Editing a nanobody against a mycobacterial antibiotic biosynthesis monooxygenase

An aspartate in a surface loop is the most distinctive residue of this site on the Mycobacterium antibiotic biosynthesis monooxygenase. The starting binder, a 125-residue nanobody, hydrogen bonds to it from both CDR1 and CDR2. Nearby, the target presents phenylalanines, a leucine, an arginine and further acidic side chains.

Target sequence: MSVTVILELRFKPEEVAAGRELMGRALQDTRAFDGNLRTDVLIDEDDEAHWLIYELWESVDADEAYRRFRAGEGKLTQLPPLLAAPPVKTRYTTSDV

Starting nanobody: QVQLQESGGGLVQPGGSLRLSCAASGFFFKYARMSWVRQAPGEGREWVSYIGGPTKKTYYADSVKGRFTIARDNVKNTLYLLMDSLKSDDTAVYYCARANSRSRRKLRLSRFTVWGQGTQVTVSS

In silico complex, binder last:
Amino acid sequence: MSVTVILELRFKPEEVAAGRELMGRALQDTRAFDGNLRTDVLIDEDDEAHWLIYELWESVDADEAYRRFRAGEGKLTQLPPLLAAPPVKTRYTTSDV
Amino acid sequence: QVQLQESGGGLVQPGGSLRLSCAASGFFFKYARMSWVRQAPGEGREWVSYIGGPTKKTYYADSVKGRFTIARDNVKNTLYLLMDSLKSDDTAVYYCARANSRSRRKLRLSRFTVWGQGTQVTVSS
């Protein structure tokens, strides 16, 4: 059963350009990761430093394999210094309402 | 820097066999889904085969099912295409590509963001 993950990122205003460069490279790996069905970057129209990363995964197992990758080999050590706040990750199931 | 380098092409008789290789570097190969794509002279590119990362799920275009086998070696970061029962219609430049597909049923060429230089396969008749 597919799952949706929303990752909220809040960049320091002076670091948005660096964030775009870093995430542009990082999300290529995300989009190629086995089990990723879709990854979109949504940028707040009123705040270019406020992003939501929309991710669709084929299963919970696929999402968890990706998170282990980012906790290990794929760790984005350059990301935390660019952020004004810790990332917020929330996982959702899809409803037919 | 992401790089893909194909090799193993050549001239072969109809009914013959070849093994293509694709050396990958600059990305986390073992987690990535990979594909072979080909382009015949004067034609557009045609998707040939796909292999998942950890799942190793495989899919083939109808034109090659039962004759071609895709495989990967995650220790050597190498993708393979084993081609048997080759036909003149298989003559093409074969490309290795990193897939950015959202669905296996909707494998589209626009979803491949990294390509190799290609290797020529010629099936003489």
């Amino acid at each position: 059963m597919s799952v949706t993950v929303i990752l909220e990122l809040r960049f320091k205003p002076e670091e948005v350009a660096a964030g775009r460069e870093l995430m542009g490279r990082a999300l290529q790996d995300t989009r190629a990761f086995d089990g990723n069905l879709r990854t979109d970057v949504l940028i707040d129209e009123d705040d270019e430093a406020h992003w939501l990363i929309y991710e669709l995964w084929e299963s919970v197992d696929a999402d968890e394999a990706y998170r282990r990758f980012r906790a290990g080999e794929g760790k984005l050590t350059q990301l935390p210094p660019l952020l004004a706040a810790p990332p917020v990750k929330t996982r959702y199931t899809t409803s037919d309402v | 820097q992401v790089q893909l380098q194909e090799s193993g092409g050549g001239l072969v008789q109809p009914g013959g066999s070849l093994r293509l290789s694709c050396a990958a570097s600059g990305f986390f190969f073992k987690y990535a889904r990979m594909s072979w794509v080909r382009q015949a002279p004067g034609e557009g590119r045609e998707w040939v085969s796909y292999i998942g990362g950890p799942t190793k799920k495989t899919y083939y275009a109808d034109s090659v099912k039962g004759r071609f086998t895709i495989a990967r070696d995650n220790v050597k970061n190498t993708l393979y295409l084993l081609m048997d029962s080759l036909k003149s219609d298989d003559t093409a430049v074969y490309y290795c590509a990193r897939a950015n597909s959202r669905s296996r049923r909707k494998l589209r060429l626009s979803r491949f963001t990294v390509w190799g230089q290609g290797t020529q396969v010629t099936v003489s008749s």

None of these binders has been made or assayed; structures and outcomes alike are computed. Numbering is sequential along each chain and follows no antibody scheme. Each mutant is built on the best design so far, called the reference, and compared with it.

Mutant T55H behaves as a binder predicted to be about equivalent to the reference. In CDR2, Thr55 hydrogen bonds to target Asp34 through both backbone and side chain, whereas histidine holds no lasting contact. Binder Arg33 meanwhile gains a hydrogen bond to the backbone of target Phe33 and rests against Asp34, which may offset the loss. The edit is not kept.

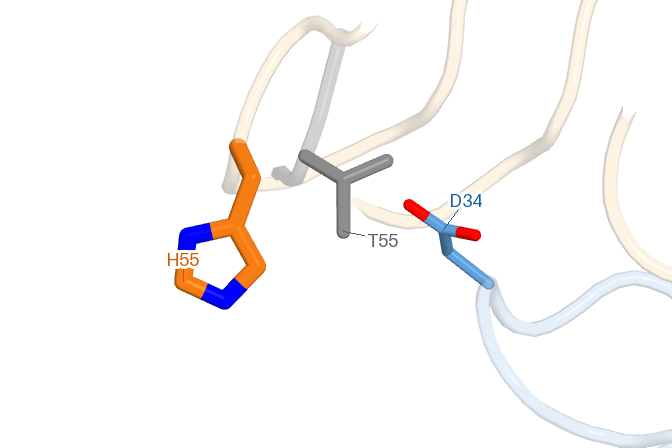
T55H beside target Asp34, with the old side chain in gray, the new one in orange and the target in blue. Throughout, dashed lines are the polar contacts of just the one model drawn; some don't hold up in repeat predictions, and the text doesn't count them.

Taken together, G52S and R98E are expected to leave the nanobody binding far less tightly than the reference. Gly52 in CDR2 only grazes target Asp34, while Arg98 in CDR3 forms a salt bridge with target Asp29 and lies against Ala32. The mutant cannot be placed reliably. Repulsion between the new glutamate and Asp29 is plausible, though the serine may contribute. Both edits are dropped.

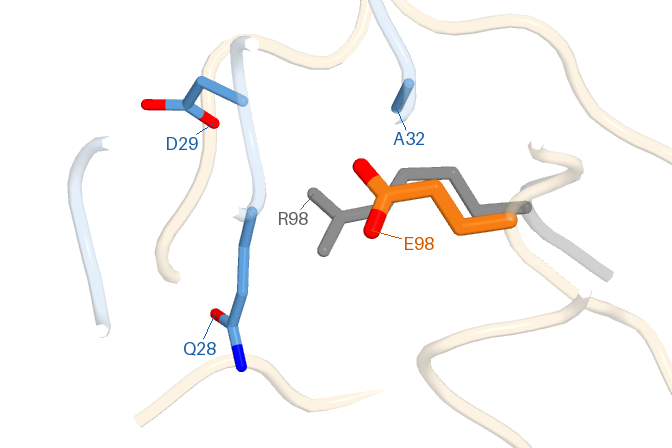
R98E with target Gln28, Asp29 and Ala32.

In our computational screen, Y50M with G53L is predicted to weaken binding. Both CDR2 positions meet target Asp34, Tyr50 lightly and Gly53 through a backbone hydrogen bond. No dependable binding geometry emerges for the mutant. Hydrophobic side chains may be poor neighbours for this carboxylate, but the two effects cannot be separated, and neither edit is kept.

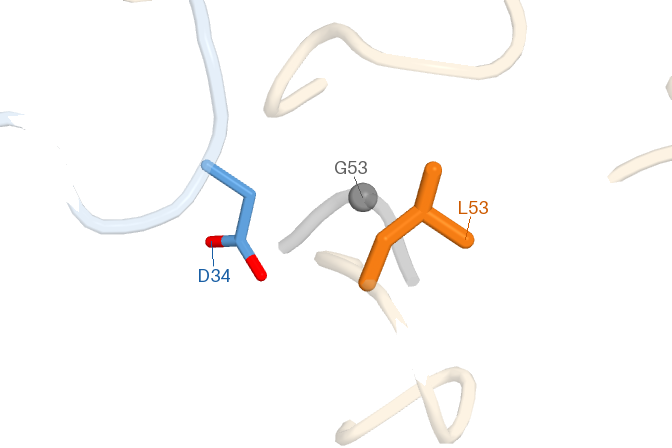
G53L with target Asp34.

With G53I in place, the modelled binding is weaker than that of the reference. The mutant's placement is uncertain, so the fate of the backbone hydrogen bond to target Asp34 is unknown. Isoleucine branches close to the main chain and may restrict a loop shape that glycine adopts easily. Gly53 stays.

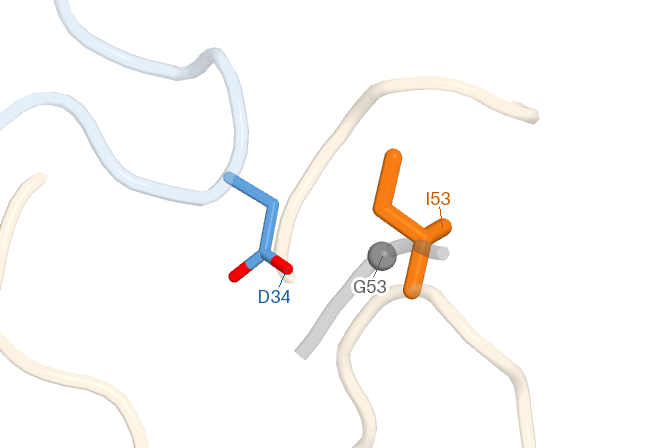
G53I with target Asp34.

The mutant carrying P54A and R102N behaves, in the prediction, much like the reference. Pro54 in CDR2 sits against target Asp34, which the smaller alanine only brushes. Arg102 in CDR3 lies on target Leu37, while asparagine finds no consistent partner. Neither original contact seems essential, and the reference is unchanged.

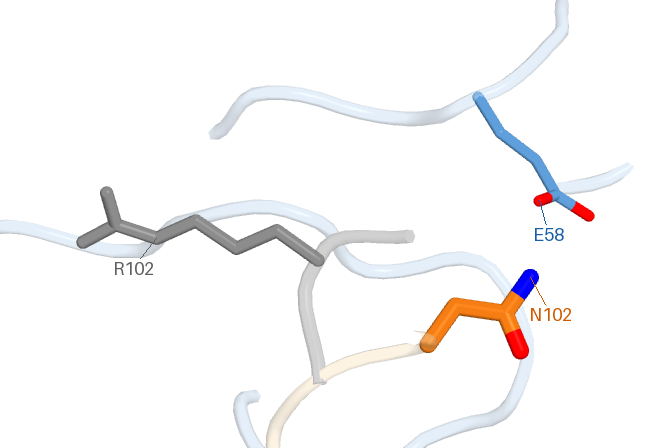
R102N with target Glu58, the old binder overlaid on the new pose.

Taken alone, G52N is expected to give looser binding than the reference. Gly52 lies at the edge of contact with target Asp34, and the asparagine mutant has no well-defined position on the target. A side chain here may crowd or reshape CDR2, which would also fit the earlier mutant containing G52S. The glycine is retained.

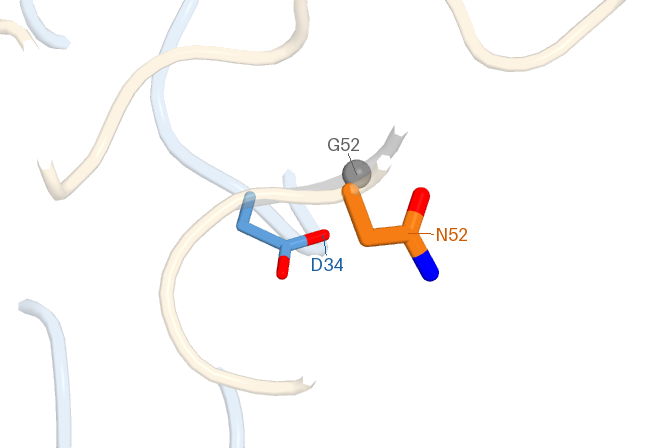
G52N with target Asp34.

Our screen predicts that Y31L weakens binding greatly. Tyr31 in CDR1 nestles against target Phe33, Phe69 and Glu73, hydrogen bonds to Glu73, and pairs its backbone with that of Asp34. The leucine mutant yields no trustworthy complex. Leucine is hydrophobic but has neither a flat ring nor a hydroxyl, suggesting that this patch needs more than a greasy side chain. The edit is discarded.

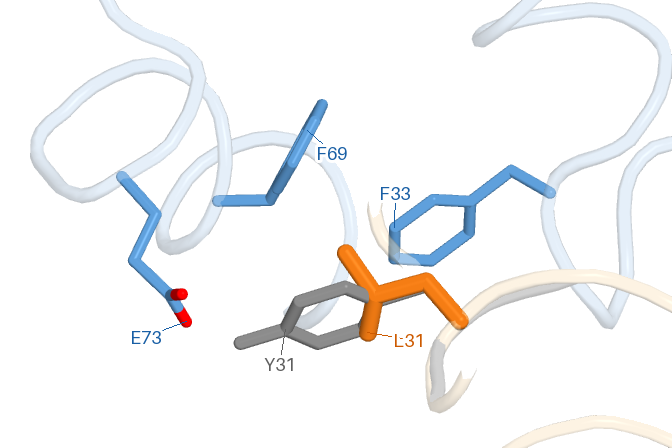
Y31L with target Phe33, Phe69 and Glu73, the mutant overlaid on the earlier design's pose.

With G53Y in place, the target is predicted to be engaged about as well as by the reference. Tyr53 keeps the backbone hydrogen bond to target Asp34 and adds packing against target Phe33. However, binder Pro54 loses its packing with Asp34, and Thr55 loses its hydrogen bonds to it. The ring appears to trade one set of contacts for another, so bulk alone cannot explain the earlier results here. The edit is not carried forward.

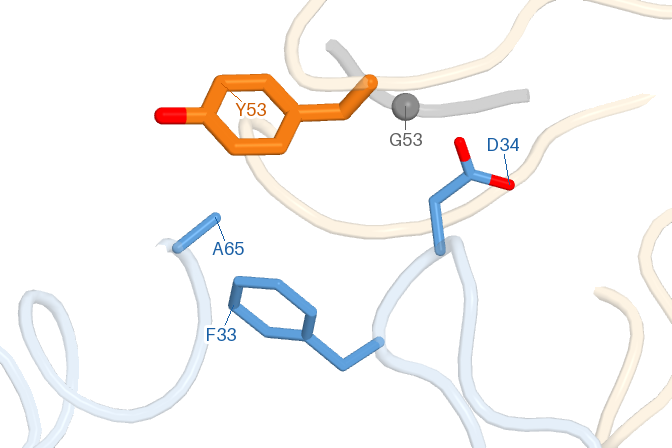
G53Y with target Phe33, Asp34 and Ala65.

Mutant Y31T behaves as a compromised binder in the calculation. Its contacts cannot be assigned with confidence. Threonine retains a hydroxyl, but it is probably too short to reach target Glu73 or cover Phe33 and Phe69 as tyrosine does. Tyr31 stays in the binder.

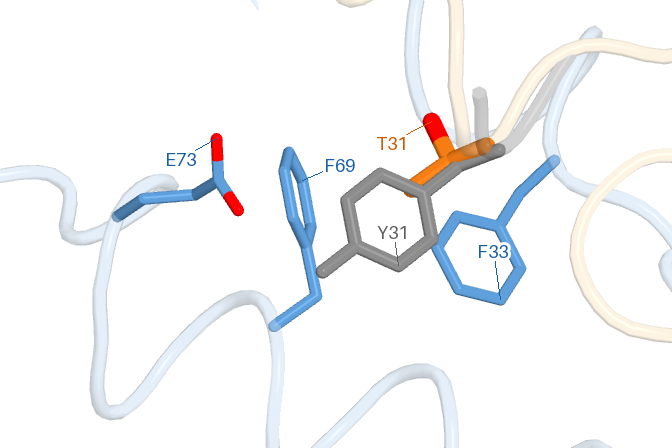
Y31T with target Phe33, Phe69 and Glu73.

On its own, G53A is predicted to make the nanobody bind less tightly than the reference. Adding just a methyl group to the residue whose backbone bonds to target Asp34 leaves the complex poorly defined. Perhaps any side chain disturbs this turn, and only tyrosine, of those tried, compensates with new packing. The alanine is set aside.

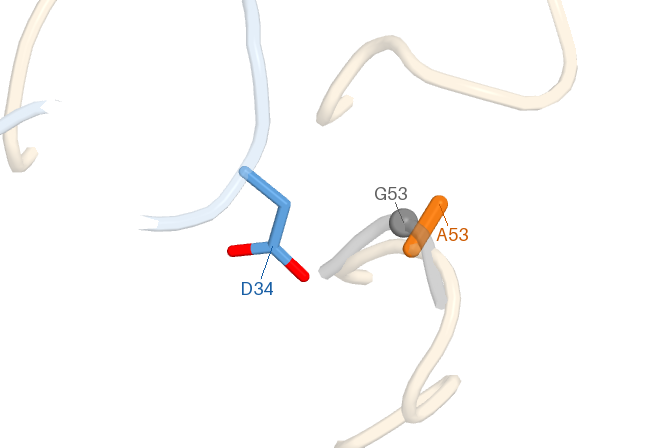
G53A with target Asp34.

In the screen, Y31I with T55A is predicted to weaken binding sharply. The pair removes the ring that meets target Phe33 and Phe69, along with the hydroxyls that bond to Glu73 and Asp34, and no reliable arrangement replaces these contacts. The other edits at binder position 31 make isoleucine a likely contributor, although its share is not isolated. Neither edit is kept.

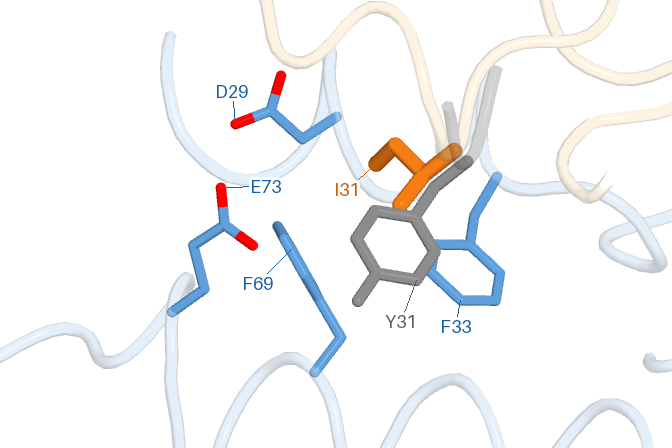
Y31I with target Asp29, Phe33, Phe69 and Glu73.

With R102Y in place, the model has the target engaged better than by the reference. The old and new CDR3 side chains both lie against Leu37, on a target strand, so the contacts alone do not explain the gain. A rigid aromatic face may cover the leucine better than a flexible arginine or the short asparagine tried earlier. This mutant becomes the reference.

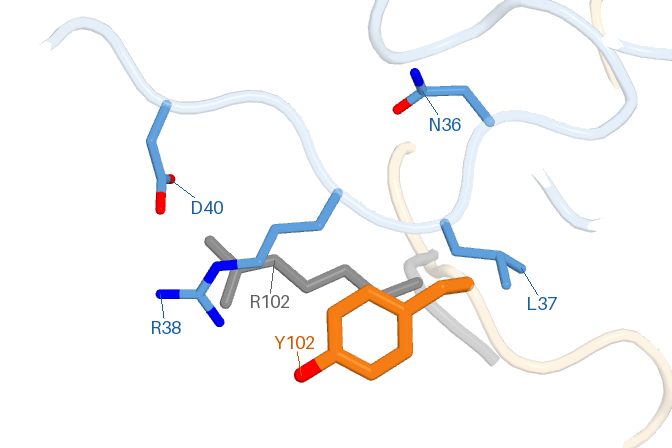
R102Y with target Asn36, Leu37, Arg38 and Asp40.

The mutant combining Y31K and Y102L behaves as a severely compromised binder in the prediction. It gives up the rings that meet the target's phenylalanines and Leu37, and finds no convincing fit. Lysine could in principle pair with target Glu73, but it is probably a poor substitute for aromatic packing. The effect of the new leucine is unresolved, and both tyrosines stay.

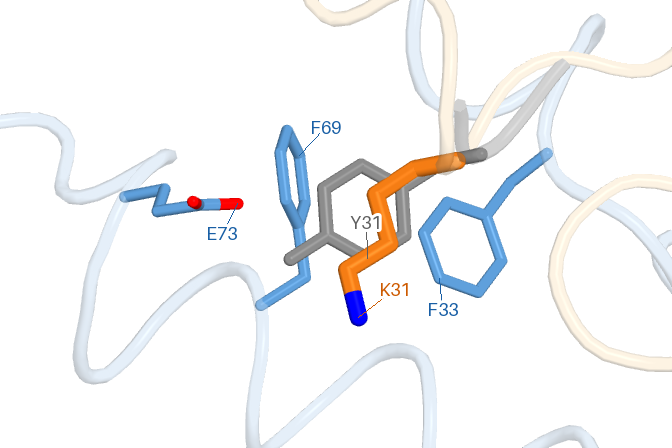
Y31K with target Phe33, Phe69 and Glu73.

As a pair, F28T and R104N are expected to give much looser binding than the reference. Phe28 in CDR1 rests on target Asp29, Phe69 and Glu73, and Arg104 in CDR3 forms a salt bridge with target Glu58 in this reference. The mutant's orientation is unclear. Loss of the ring, the charge or both could be responsible, and the pair is dropped.

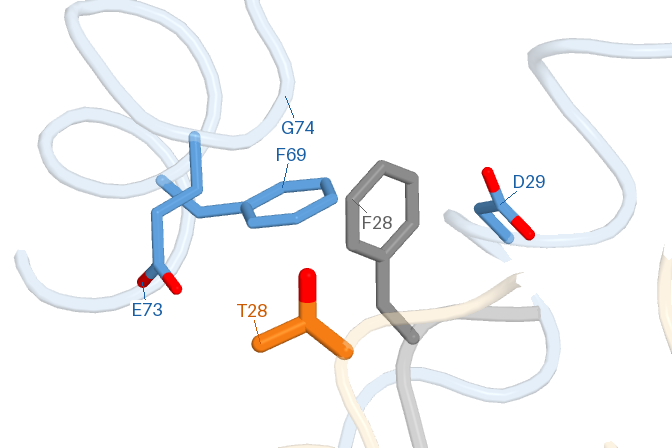
F28T with target Asp29, Phe69, Glu73 and Gly74.

In our computational screen, P54E is predicted to leave binding essentially unchanged. Proline presses against target Asp34, while glutamate only skims it, perhaps keeping the like charges apart. Together with the earlier alanine, this suggests a tolerant position in CDR2. The reference keeps Pro54.

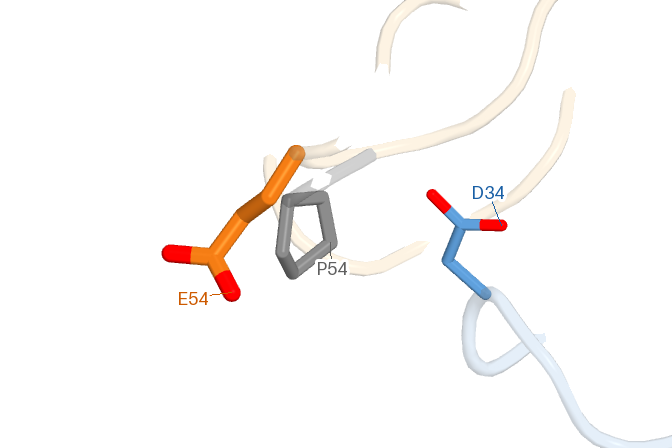
P54E with target Asp34.

With N100D and R108N in place, predicted engagement of the target improves on the reference. In CDR3, Asn100 lies against target Arg31, whereas Asp100 makes only glancing contact; position 108 has no stable partner before or after. These contacts do not account for the gain. Both edits make CDR3 less positive, which might suit the surroundings of Arg31, but no salt bridge appears. Both enter the reference.

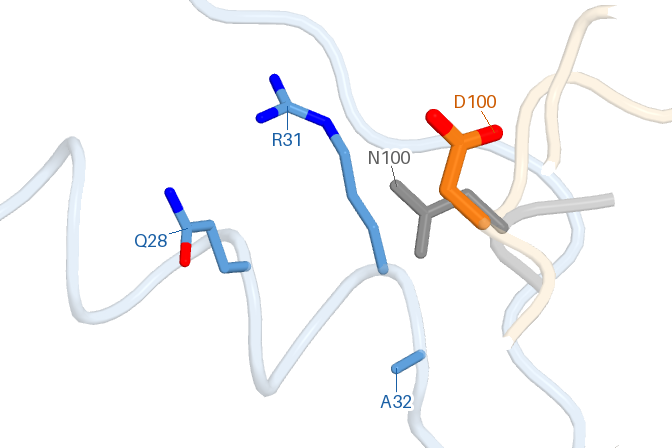
N100D with target Gln28, Arg31 and Ala32.

The mutant with R98E and Y102W is computed to be a far poorer binder. In the current reference, Arg98 leans on target Ala32 without its earlier salt bridge, and Tyr102 hydrogen bonds to target Asp40. No credible complex is obtained for the mutant. Tryptophan lacks the tyrosine hydroxyl, and glutamate may again bring negative charge too near target Asp29, but neither effect is isolated. Both edits are discarded.

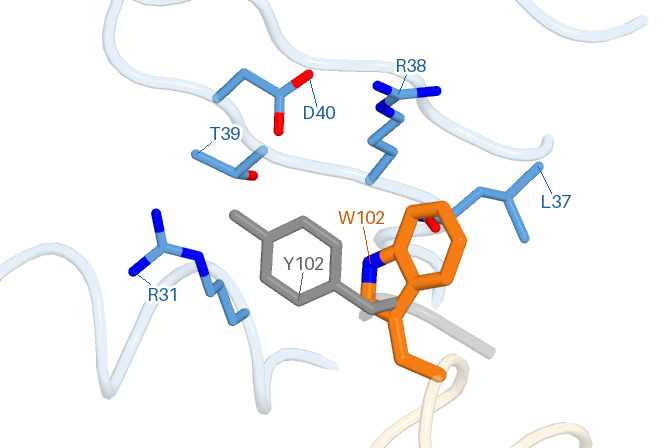
Y102W with target Arg31, Leu37, Arg38, Thr39 and Asp40.

Taken together, T55S and A99R are expected to give tighter binding than the reference. Ser55 preserves the backbone and side-chain hydrogen bonds to target Asp34, losing only the packing that threonine makes there. Ala99 in CDR3 grazes target Arg31 and Ala32, while Arg99 has no persistent contact. Elsewhere, binder Arg33 gains a hydrogen bond to the backbone of target Phe33, and binder Asp100 settles against target Ala32. Binder Arg104 also comes near target Arg38, a possible repulsion. The benefit may come indirectly from loop adjustments and cannot be assigned to either edit. Both are carried forward.

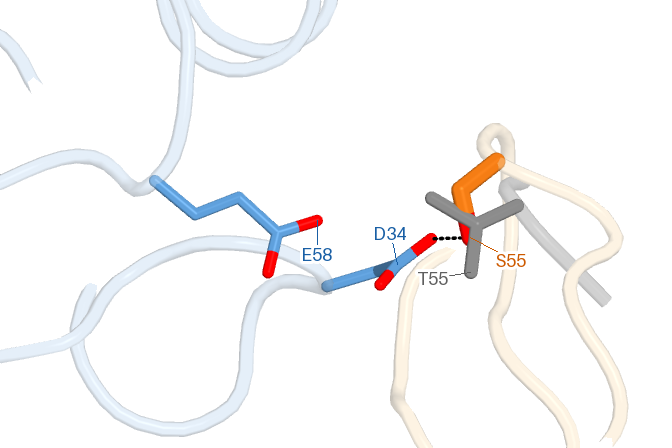
T55S with target Asp34 and Glu58.

The screen predicts that S101F weakens binding greatly. Ser101 in CDR3 hydrogen bonds to the backbone of target Arg31 through both its own backbone and its hydroxyl, bonds to Asn36, and fits against Asn36 and Leu37. Phenylalanine keeps only the Leu37 contact. The salt bridge from binder Lys57 to target Glu58 also goes, as does the packing of binder Pro54 and Asp100 against target Ala65 and Ala32, respectively. A new contact between binder Phe112 and target Arg31 apparently cannot compensate. The ring probably fails to fit this small polar niche and shifts the interface, so Ser101 stays.

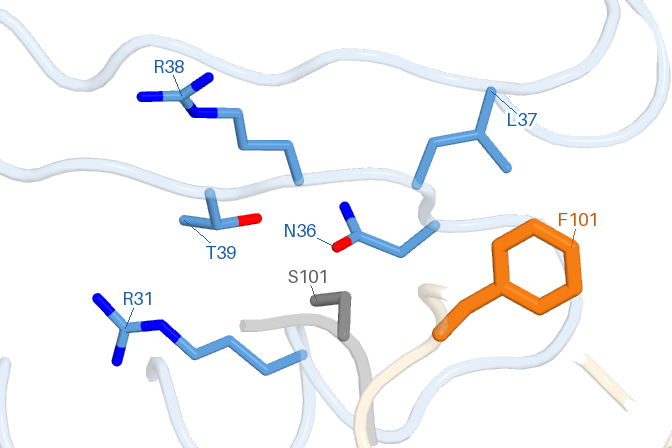
S101F with target Arg31, Asn36, Leu37, Arg38 and Thr39.

The best design overall carries T55S, A99R, N100D, R102Y and R108N. It is predicted to bind far better than the starting nanobody, and its interface is modelled with confidence.

Final nanobody: QVQLQESGGGLVQPGGSLRLSCAASGFFFKYARMSWVRQAPGEGREWVSYIGGPSKKTYYADSVKGRFTIARDNVKNTLYLLMDSLKSDDTAVYYCARRDSYSRRKLNLSRFTVWGQGTQVTVSS

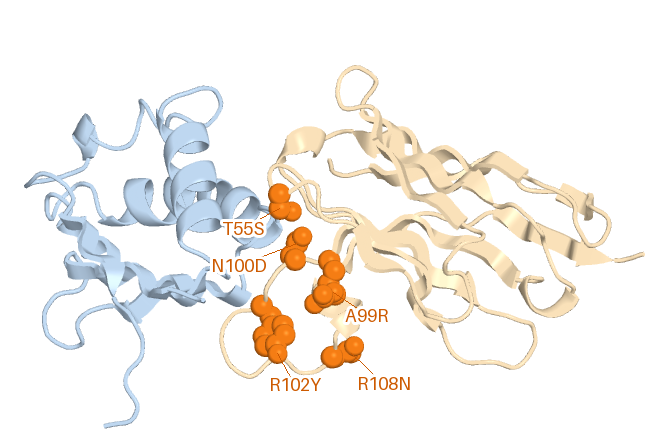
The whole final complex, with the target in pale blue, the binder in pale orange and the side chains that differ from the start as orange spheres.

The predictions favor an aromatic CDR1 over the target patch formed by Phe33, Phe69 and Glu73. Binder Tyr31 has the clearest support, since its ring and hydroxyl both find partners and every mutant replacing it fares worse. Phe28 also appears worth keeping, though it is changed only in a pair. Binder Lys30 pairs with target Glu73, and binder Arg33 bonds to the target backbone, but neither is probed by an edit.

Around target Asp34, the predictions favor glycines at binder positions 52 and 53, with tyrosine a tolerated alternative at 53. Position 54 is permissive. Serine or threonine at 55 supplies hydrogen bonds to the aspartate, although histidine does about as well without them.

In CDR3, they favor a small hydrogen-bonding serine at 101, against target Arg31 and Asn36. Tyrosine is preferred to arginine at 102, even though its contacts vary between models and it has no steady one in the final complex. Asp100 with Asn108, and Arg99 with Ser55, are supported only as pairs. The changes to avoid, by these predictions, are a nonaromatic residue at 31, asparagine at 52, an aliphatic side chain at 53, a bulky ring at 101 and, on the evidence of paired edits alone, glutamate in place of Arg98.